Substitutions in a minibinder against a Sphingomonas response regulator receiver protein

The starting design is a 68-residue minibinder that lays two helices against its target, a response regulator receiver domain-containing protein from Sphingomonas. Every structure and binding outcome described here is computed rather than measured.

Target sequence: MTNRVLLVEDEPLIAMMLEDFLDVLDRQCAGTADCVETALPLVEAGGFDCAILDVNLRGGEKSWPIAAALAERQVPFVFATGGADDMIAEEFRGRPILQKPFTLDGVEKALDALA

Starting design: NPKLRRAHEKTAKILIKIYGKVIRKGKRLIKENAKNGDLSRRLKTSLATVISYAKVDIGILIRMIRLN

The two are predicted to dock like this:
Amino acid sequence: MTNRVLLVEDEPLIAMMLEDFLDVLDRQCAGTADCVETALPLVEAGGFDCAILDVNLRGGEKSWPIAAALAERQVPFVFATGGADDMIAEEFRGRPILQKPFTLDGVEKALDALA
Amino acid sequence: NPKLRRAHEKTAKILIKIYGKVIRKGKRLIKENAKNGDLSRRLKTSLATVISYAKVDIGILIRMIRLN
């Protein structure tokens, strides 16, 4: 039940690649955002079943406010991390992790783990 | 299993196309932003990194198709 996916990713090539991966996996990109300011209205509006949420966003911004909003709405999500950023805020420990660089298989497994 | 092998090969070819698009778009963004002088260091590093991953993965996928 993770067919509609919100993407929160500030790197445009990664966002484009993830959209294409979702299409191959027969899932839908429900929207994209590249910062907290644009992501929070999308989370509030709804229309998605899960999210892929980059830990670090534009300007060094952490995605914790977005994660909190998703958790409040009981929307499952996976953190995307570059490996060097292994400090996940304590309240979000245990969430699935999607390691960069992404692969189609890695994205599929991360989304399947949310179901 | 020839049916499973054909499905893997089809997926590999699709991924090569996706990665090729990533490389072309990434190179274009770097070129356009270098001309404008407005590309942040973090964005430049991220674009170069994604292009590098895509090139490596294309090489792996081509080898997988050849060994199939």

Binder helix 1 covers a largely nonpolar surface, setting I18, Y19, V22 and K25 against the target helix that carries L13, M16, M17 and F21. Binder K21 forms a salt bridge with target D20, and binder L15 reaches target L104. Along binder helix 2, L43, L47 and V50 rest on target P12, L13 and I14, while binder Y53 meets P101 in a target loop. Each design below makes one substitution in the template, meaning the best design so far.

1. G26L is predicted to diminish binding greatly. In the template, G26 on helix 1 only grazes target L13, and with leucine there the binder has no reliable modelled placement. Glycine has no side chain, so the likely explanation is that this spot lacks room for a bulky one. The starting design remains the template.

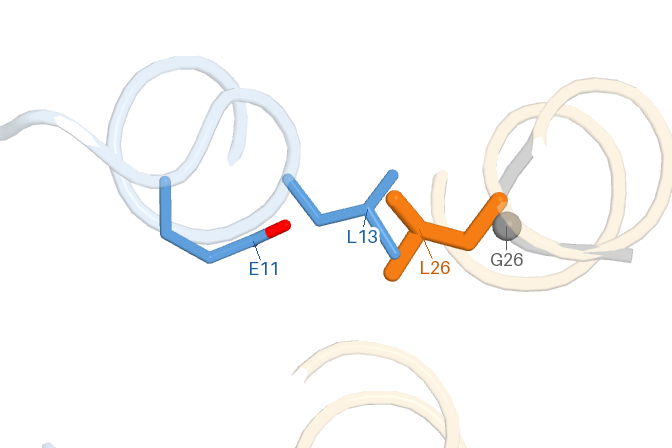
G26L laid onto the earlier pose, with the old residue in gray, the new one in orange and target E11 and L13 in blue. Only one of the repeated predictions is pictured each time, with dashes for its possible hydrogen bonds; the description keeps to bonds found in a majority of the models.

2. With I18R, predicted affinity is much lower. Binder I18, on helix 1, lies against target D20 and F21, whereas the arginine variant cannot be positioned with confidence. Arginine could in principle pair with the aspartate, but nonpolar packing against the phenylalanine ring probably matters more. I18 is retained.

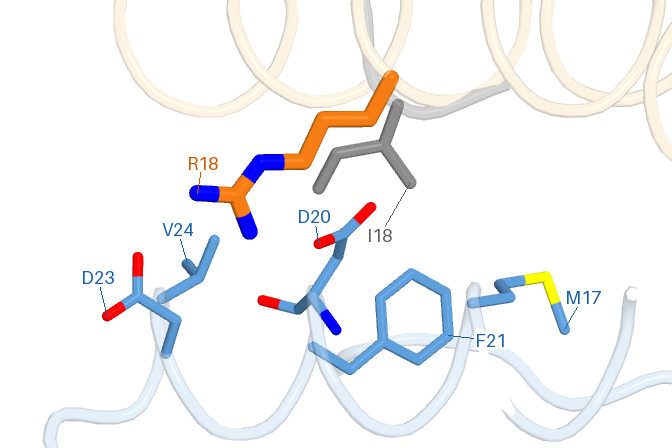
I18R superimposed on the earlier pose, with target M17, D20, F21, D23 and V24.

3. L47H is predicted to boost binding strongly. The leucine on helix 2 touches only target L13. Histidine keeps that contact, extends to target P12 and hydrogen-bonds to target E11. Elsewhere, binder V50 gains target E11 and binder V22 loses target L13. A ring that can both pack and donate a hydrogen bond plausibly suits this border between nonpolar and acidic surface. This design becomes the template.

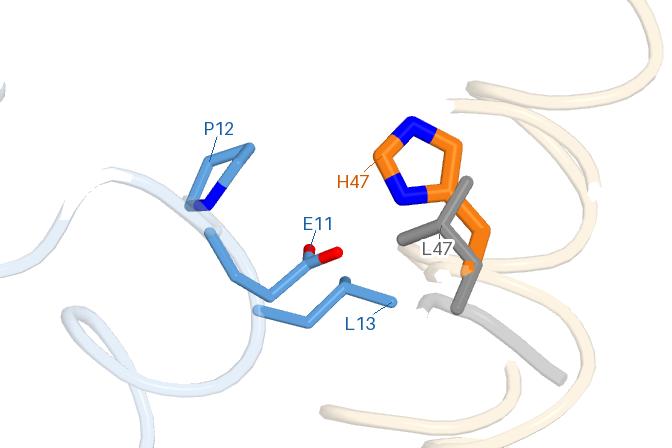
L47H beside target E11, P12 and L13.

4. L39Q is predicted to be neutral. Neither leucine nor glutamine makes a lasting contact with the target from this position on helix 2, which fits the indifference to polarity. The template keeps L39.

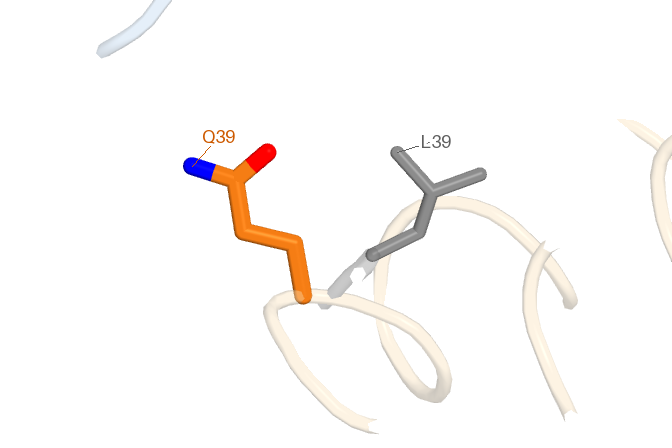
L39Q, with no target residue near enough to show.

5. K21Y is expected to reduce affinity sharply. Binder K21, on helix 1, does two jobs, lying against target M16 and pairing its positive charge with target D20. Tyrosine offers packing surface but no charge, and the variant yields no trustworthy pose. Loss of the salt bridge is a likely cause, although the bulky ring may also fit poorly. K21 stays.

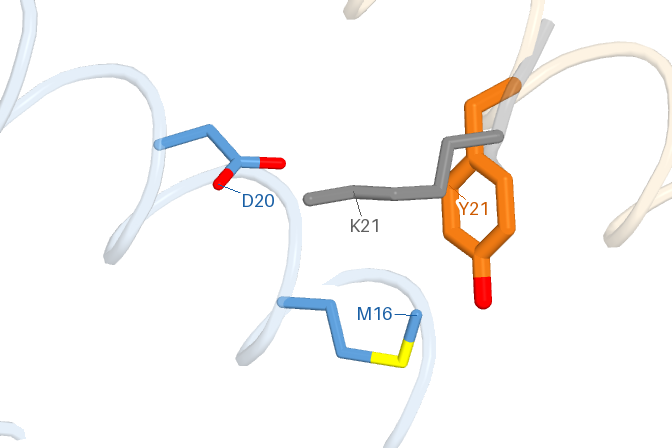
K21Y with target M16 and D20.

6. V22N is predicted to be highly deleterious. In the template, V22 on helix 1 sits against target M16 and M17; with asparagine, the binder's placement becomes uncertain. The two side chains are not far apart in size, so polarity is the probable problem: methionines offer an amide little to replace its hydrogen bonds with water. The valine is kept.

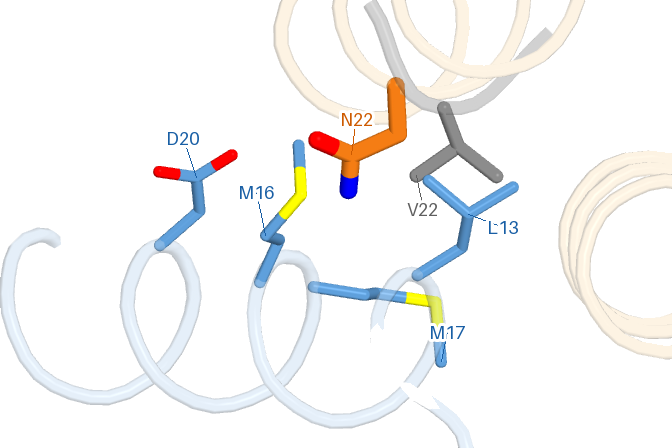
V22N with target L13, M16, M17 and D20.

7. K35G is expected to enhance affinity. This binder loop position has no stable contact with the target before or after, yet the pose shifts. Binder I14 now reaches target V24, binder V22 regains target L13, and binder R42 hydrogen-bonds to the backbone of target D10. In exchange, binder L15, K21 and K25 lose their packing with target F21, M16 and L13, respectively. Glycine allows backbone angles that other residues disfavor, and may let the helices settle differently. The template now carries L47H/K35G.

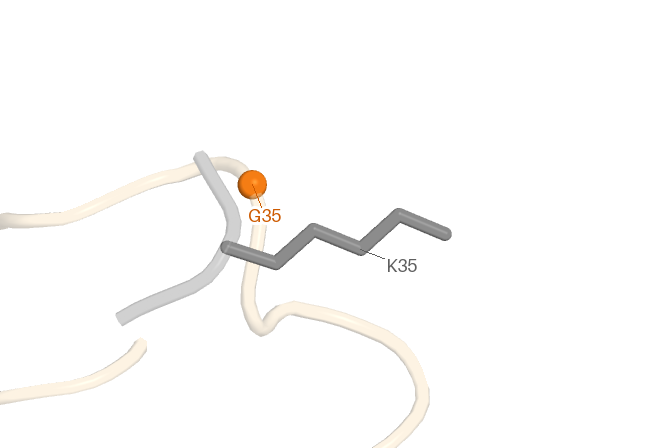
K35G, with no target residue within drawing distance.

8. D57M leaves predicted affinity about the same. Binder D57, on helix 2, touches target T103 and hydrogen-bonds to the backbone of target L104, and methionine does neither. The pose shifts too, reversing the contact exchanges described for K35G. The recovered packing may offset the losses, so a neutral result need not mean an unchanged interface. The substitution is not carried forward.

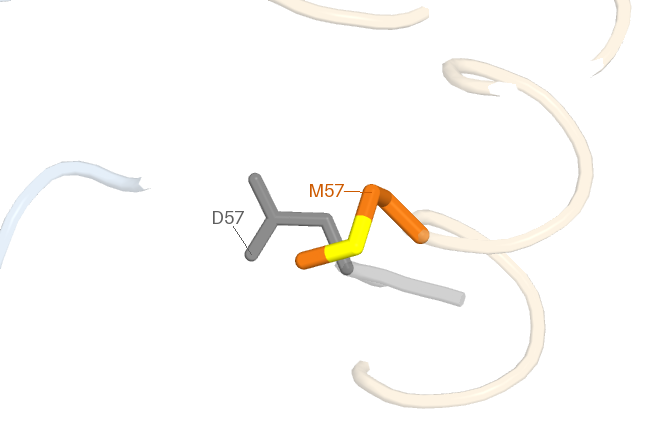
D57M, with the old binder laid onto the new pose and no target residue near enough to draw.

9. R42G is predicted to diminish binding. From helix 2, R42 hydrogen-bonds to the backbone of target D10, forms a salt bridge with target D34 and lies against target R58. Glycine removes all of this, and as the pose shifts, binder S46 loses target P12 and helix 1 trades some contacts. The arginine's interactions apparently outweigh the cost of having a like charge nearby. R42 remains.

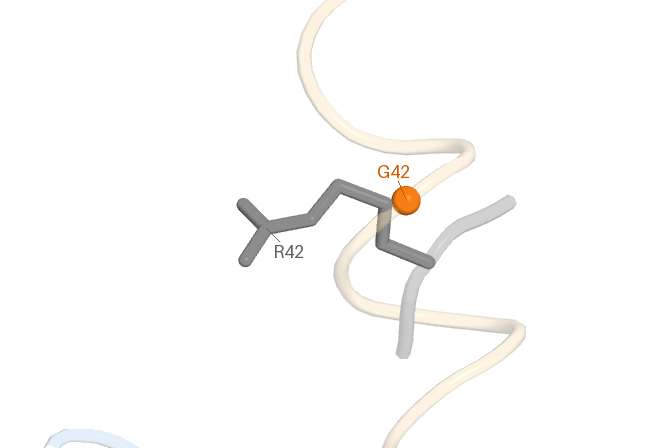
R42G, with the old binder superimposed on the new pose and no target residue in range.

10. Predicted affinity is far lower for G26I. Isoleucine does pack against target L13, which the glycine hardly reaches. However, binder V22 loses that same leucine, and binder R42 loses its bonds to target D10 and D34. Together with G26L, this suggests that bulk here disturbs the seating of the helices, costing more than the added contact repays. The template keeps G26.

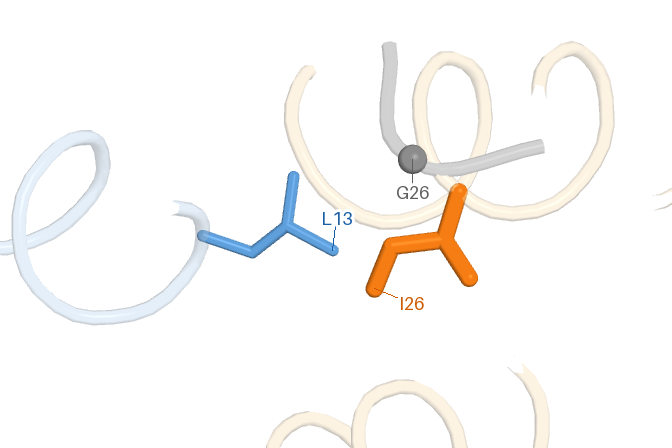
G26I next to target L13.

11. Y53I is expected to reduce affinity severely. The tyrosine on helix 2 spans target I14, M17, P101 and F102, bridging a helix and a loop. Isoleucine reaches only the proline. Binder T49, V50 and V56 also lose packing, although binder L43 gains target L13. Hydrophobicity alone seems insufficient here, and the site probably needs the reach and breadth of a ring. Y53 is retained.

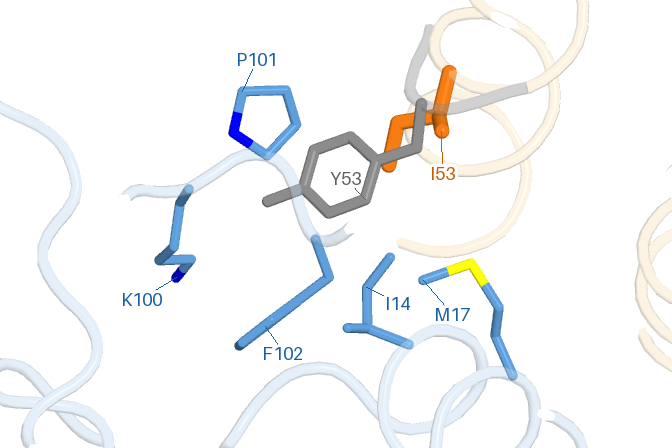
Y53I with target I14, M17, K100, P101 and F102.

12. D57T is predicted to be deleterious. Threonine keeps the contact with target T103 and adds target P101, but lacks the hydrogen bond to the backbone of target L104. At target F21, binder L15 gains contact while binder Y19 loses it. Since D57M gives up the same hydrogen bond at no predicted cost, that loss alone cannot explain the result, and the cause remains unclear. D57 stays.

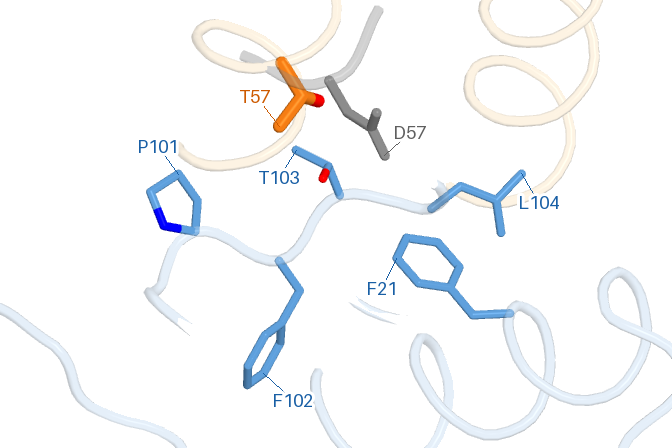
D57T with target F21, P101, F102, T103 and L104.

13. T49S is expected to have little effect on affinity. Binder T49, on helix 2, hydrogen-bonds to target E11 and packs against both it and target I14. Serine, a methyl group smaller, loses only the packing against the glutamate. The hydroxyl therefore looks like the useful feature and the methyl dispensable. The template is unchanged.

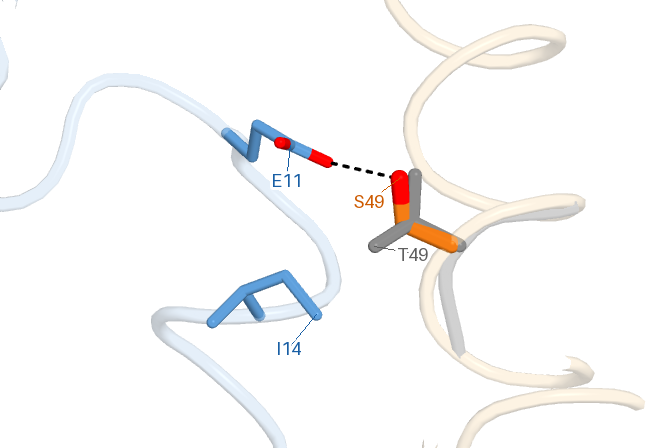
T49S beside target E11 and I14.

14. T49R is predicted to diminish binding greatly. Arginine might seem a natural partner for target E11, but it holds no lasting contact with the target, so the threonine's hydrogen bond and packing both vanish. Helix 1 contacts rearrange, and binder R42 loses the backbone of target D10. The site probably fits a short hydroxyl side chain too closely to accept a long one, even of complementary charge. T49 is kept.

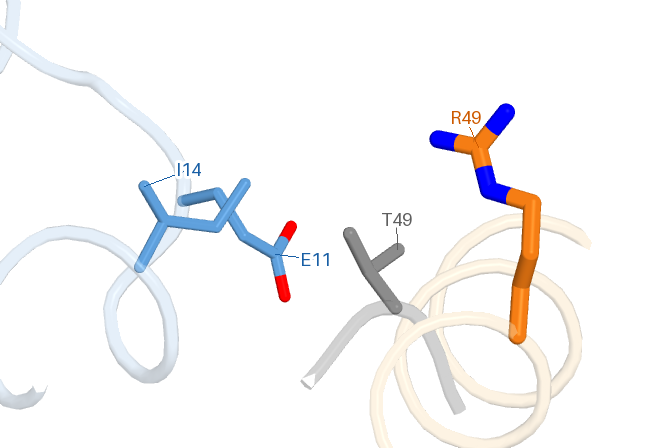
T49R with target E11 and I14.

15. With L61Q, predicted affinity is higher. Neither residue engages the target from this position on helix 2, and the only contact gained is between binder L43 and target L13. Glutamine may suit a solvent-facing position better than leucine, but the contacts do not really explain the gain. The template becomes L47H/K35G/L61Q.

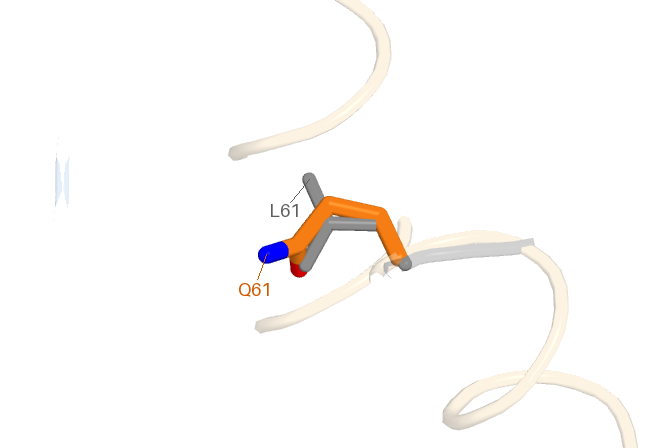
L61Q, with no target residue close enough to appear.

16. T49S, made on the new template, is predicted to be neutral. As before, serine preserves the hydrogen bond to target E11 and the contact with target I14, while giving up packing against the glutamate. Agreement across both backgrounds supports the inference that either small hydroxyl residue serves. The template retains T49.

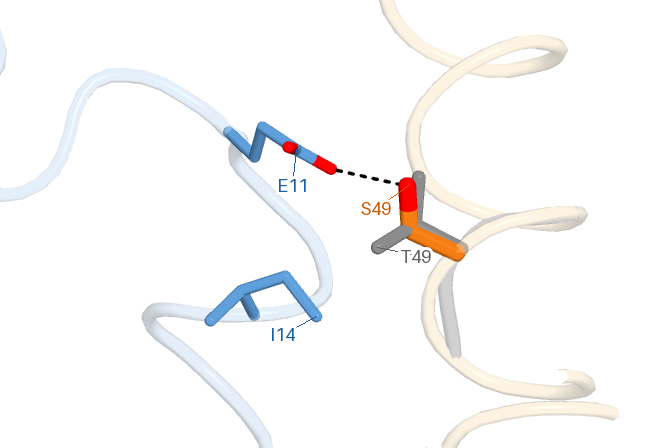
T49S shown with target E11 and I14.

The best design overall is L47H/K35G/L61Q. Its predicted affinity is much higher than that of the starting design, and its interface is modelled with confidence.

Final design: NPKLRRAHEKTAKILIKIYGKVIRKGKRLIKENAGNGDLSRRLKTSHATVISYAKVDIGIQIRMIRLN

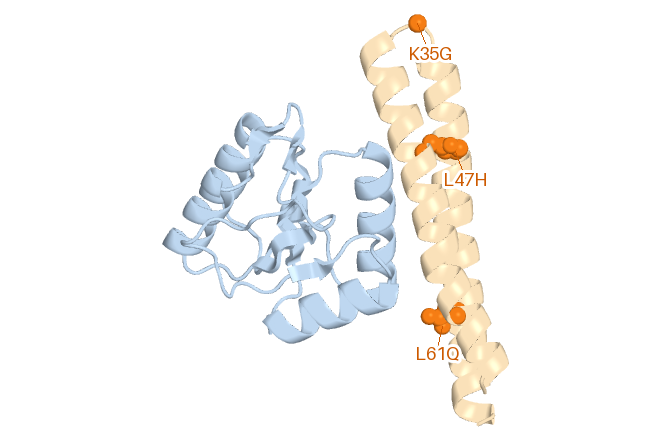
The whole final complex, with the target in pale blue, the binder in pale orange and the side chains that differ from the start as orange spheres.

On binder helix 1, the predictions favor nonpolar side chains at I18 and V22, which cover target L13, M17, F21 and V24, and a positive charge at K21 opposite target D20. Binder position 26 does best as glycine among the residues tried. Binder I14, L15, Y19, K25 and L29 add packing, although no substitution tests them.

On helix 2, they favor a large aromatic residue at Y53, a small hydroxyl residue at position 49 for target E11, and arginine at position 42 for target D10 and D34. Histidine is strongly preferred to leucine at binder position 47, though in the final model it contacts only target L13, so its earlier hydrogen bond may not be the reason. Binder D57 bonds to the target backbone, yet methionine is tolerated there while threonine is disfavored. Binder S46, which hydrogen-bonds to the backbone of target L13 and I14, is untested. Away from the interface, the binder benefits from G35 and Q61, probably indirectly.

The changes the predictions argue against in the binder are bulk at position 26, charge or polarity at positions 18 and 22, a long side chain at position 49, loss of the ring at position 53, and removal of the salt-bridging residues K21 and R42.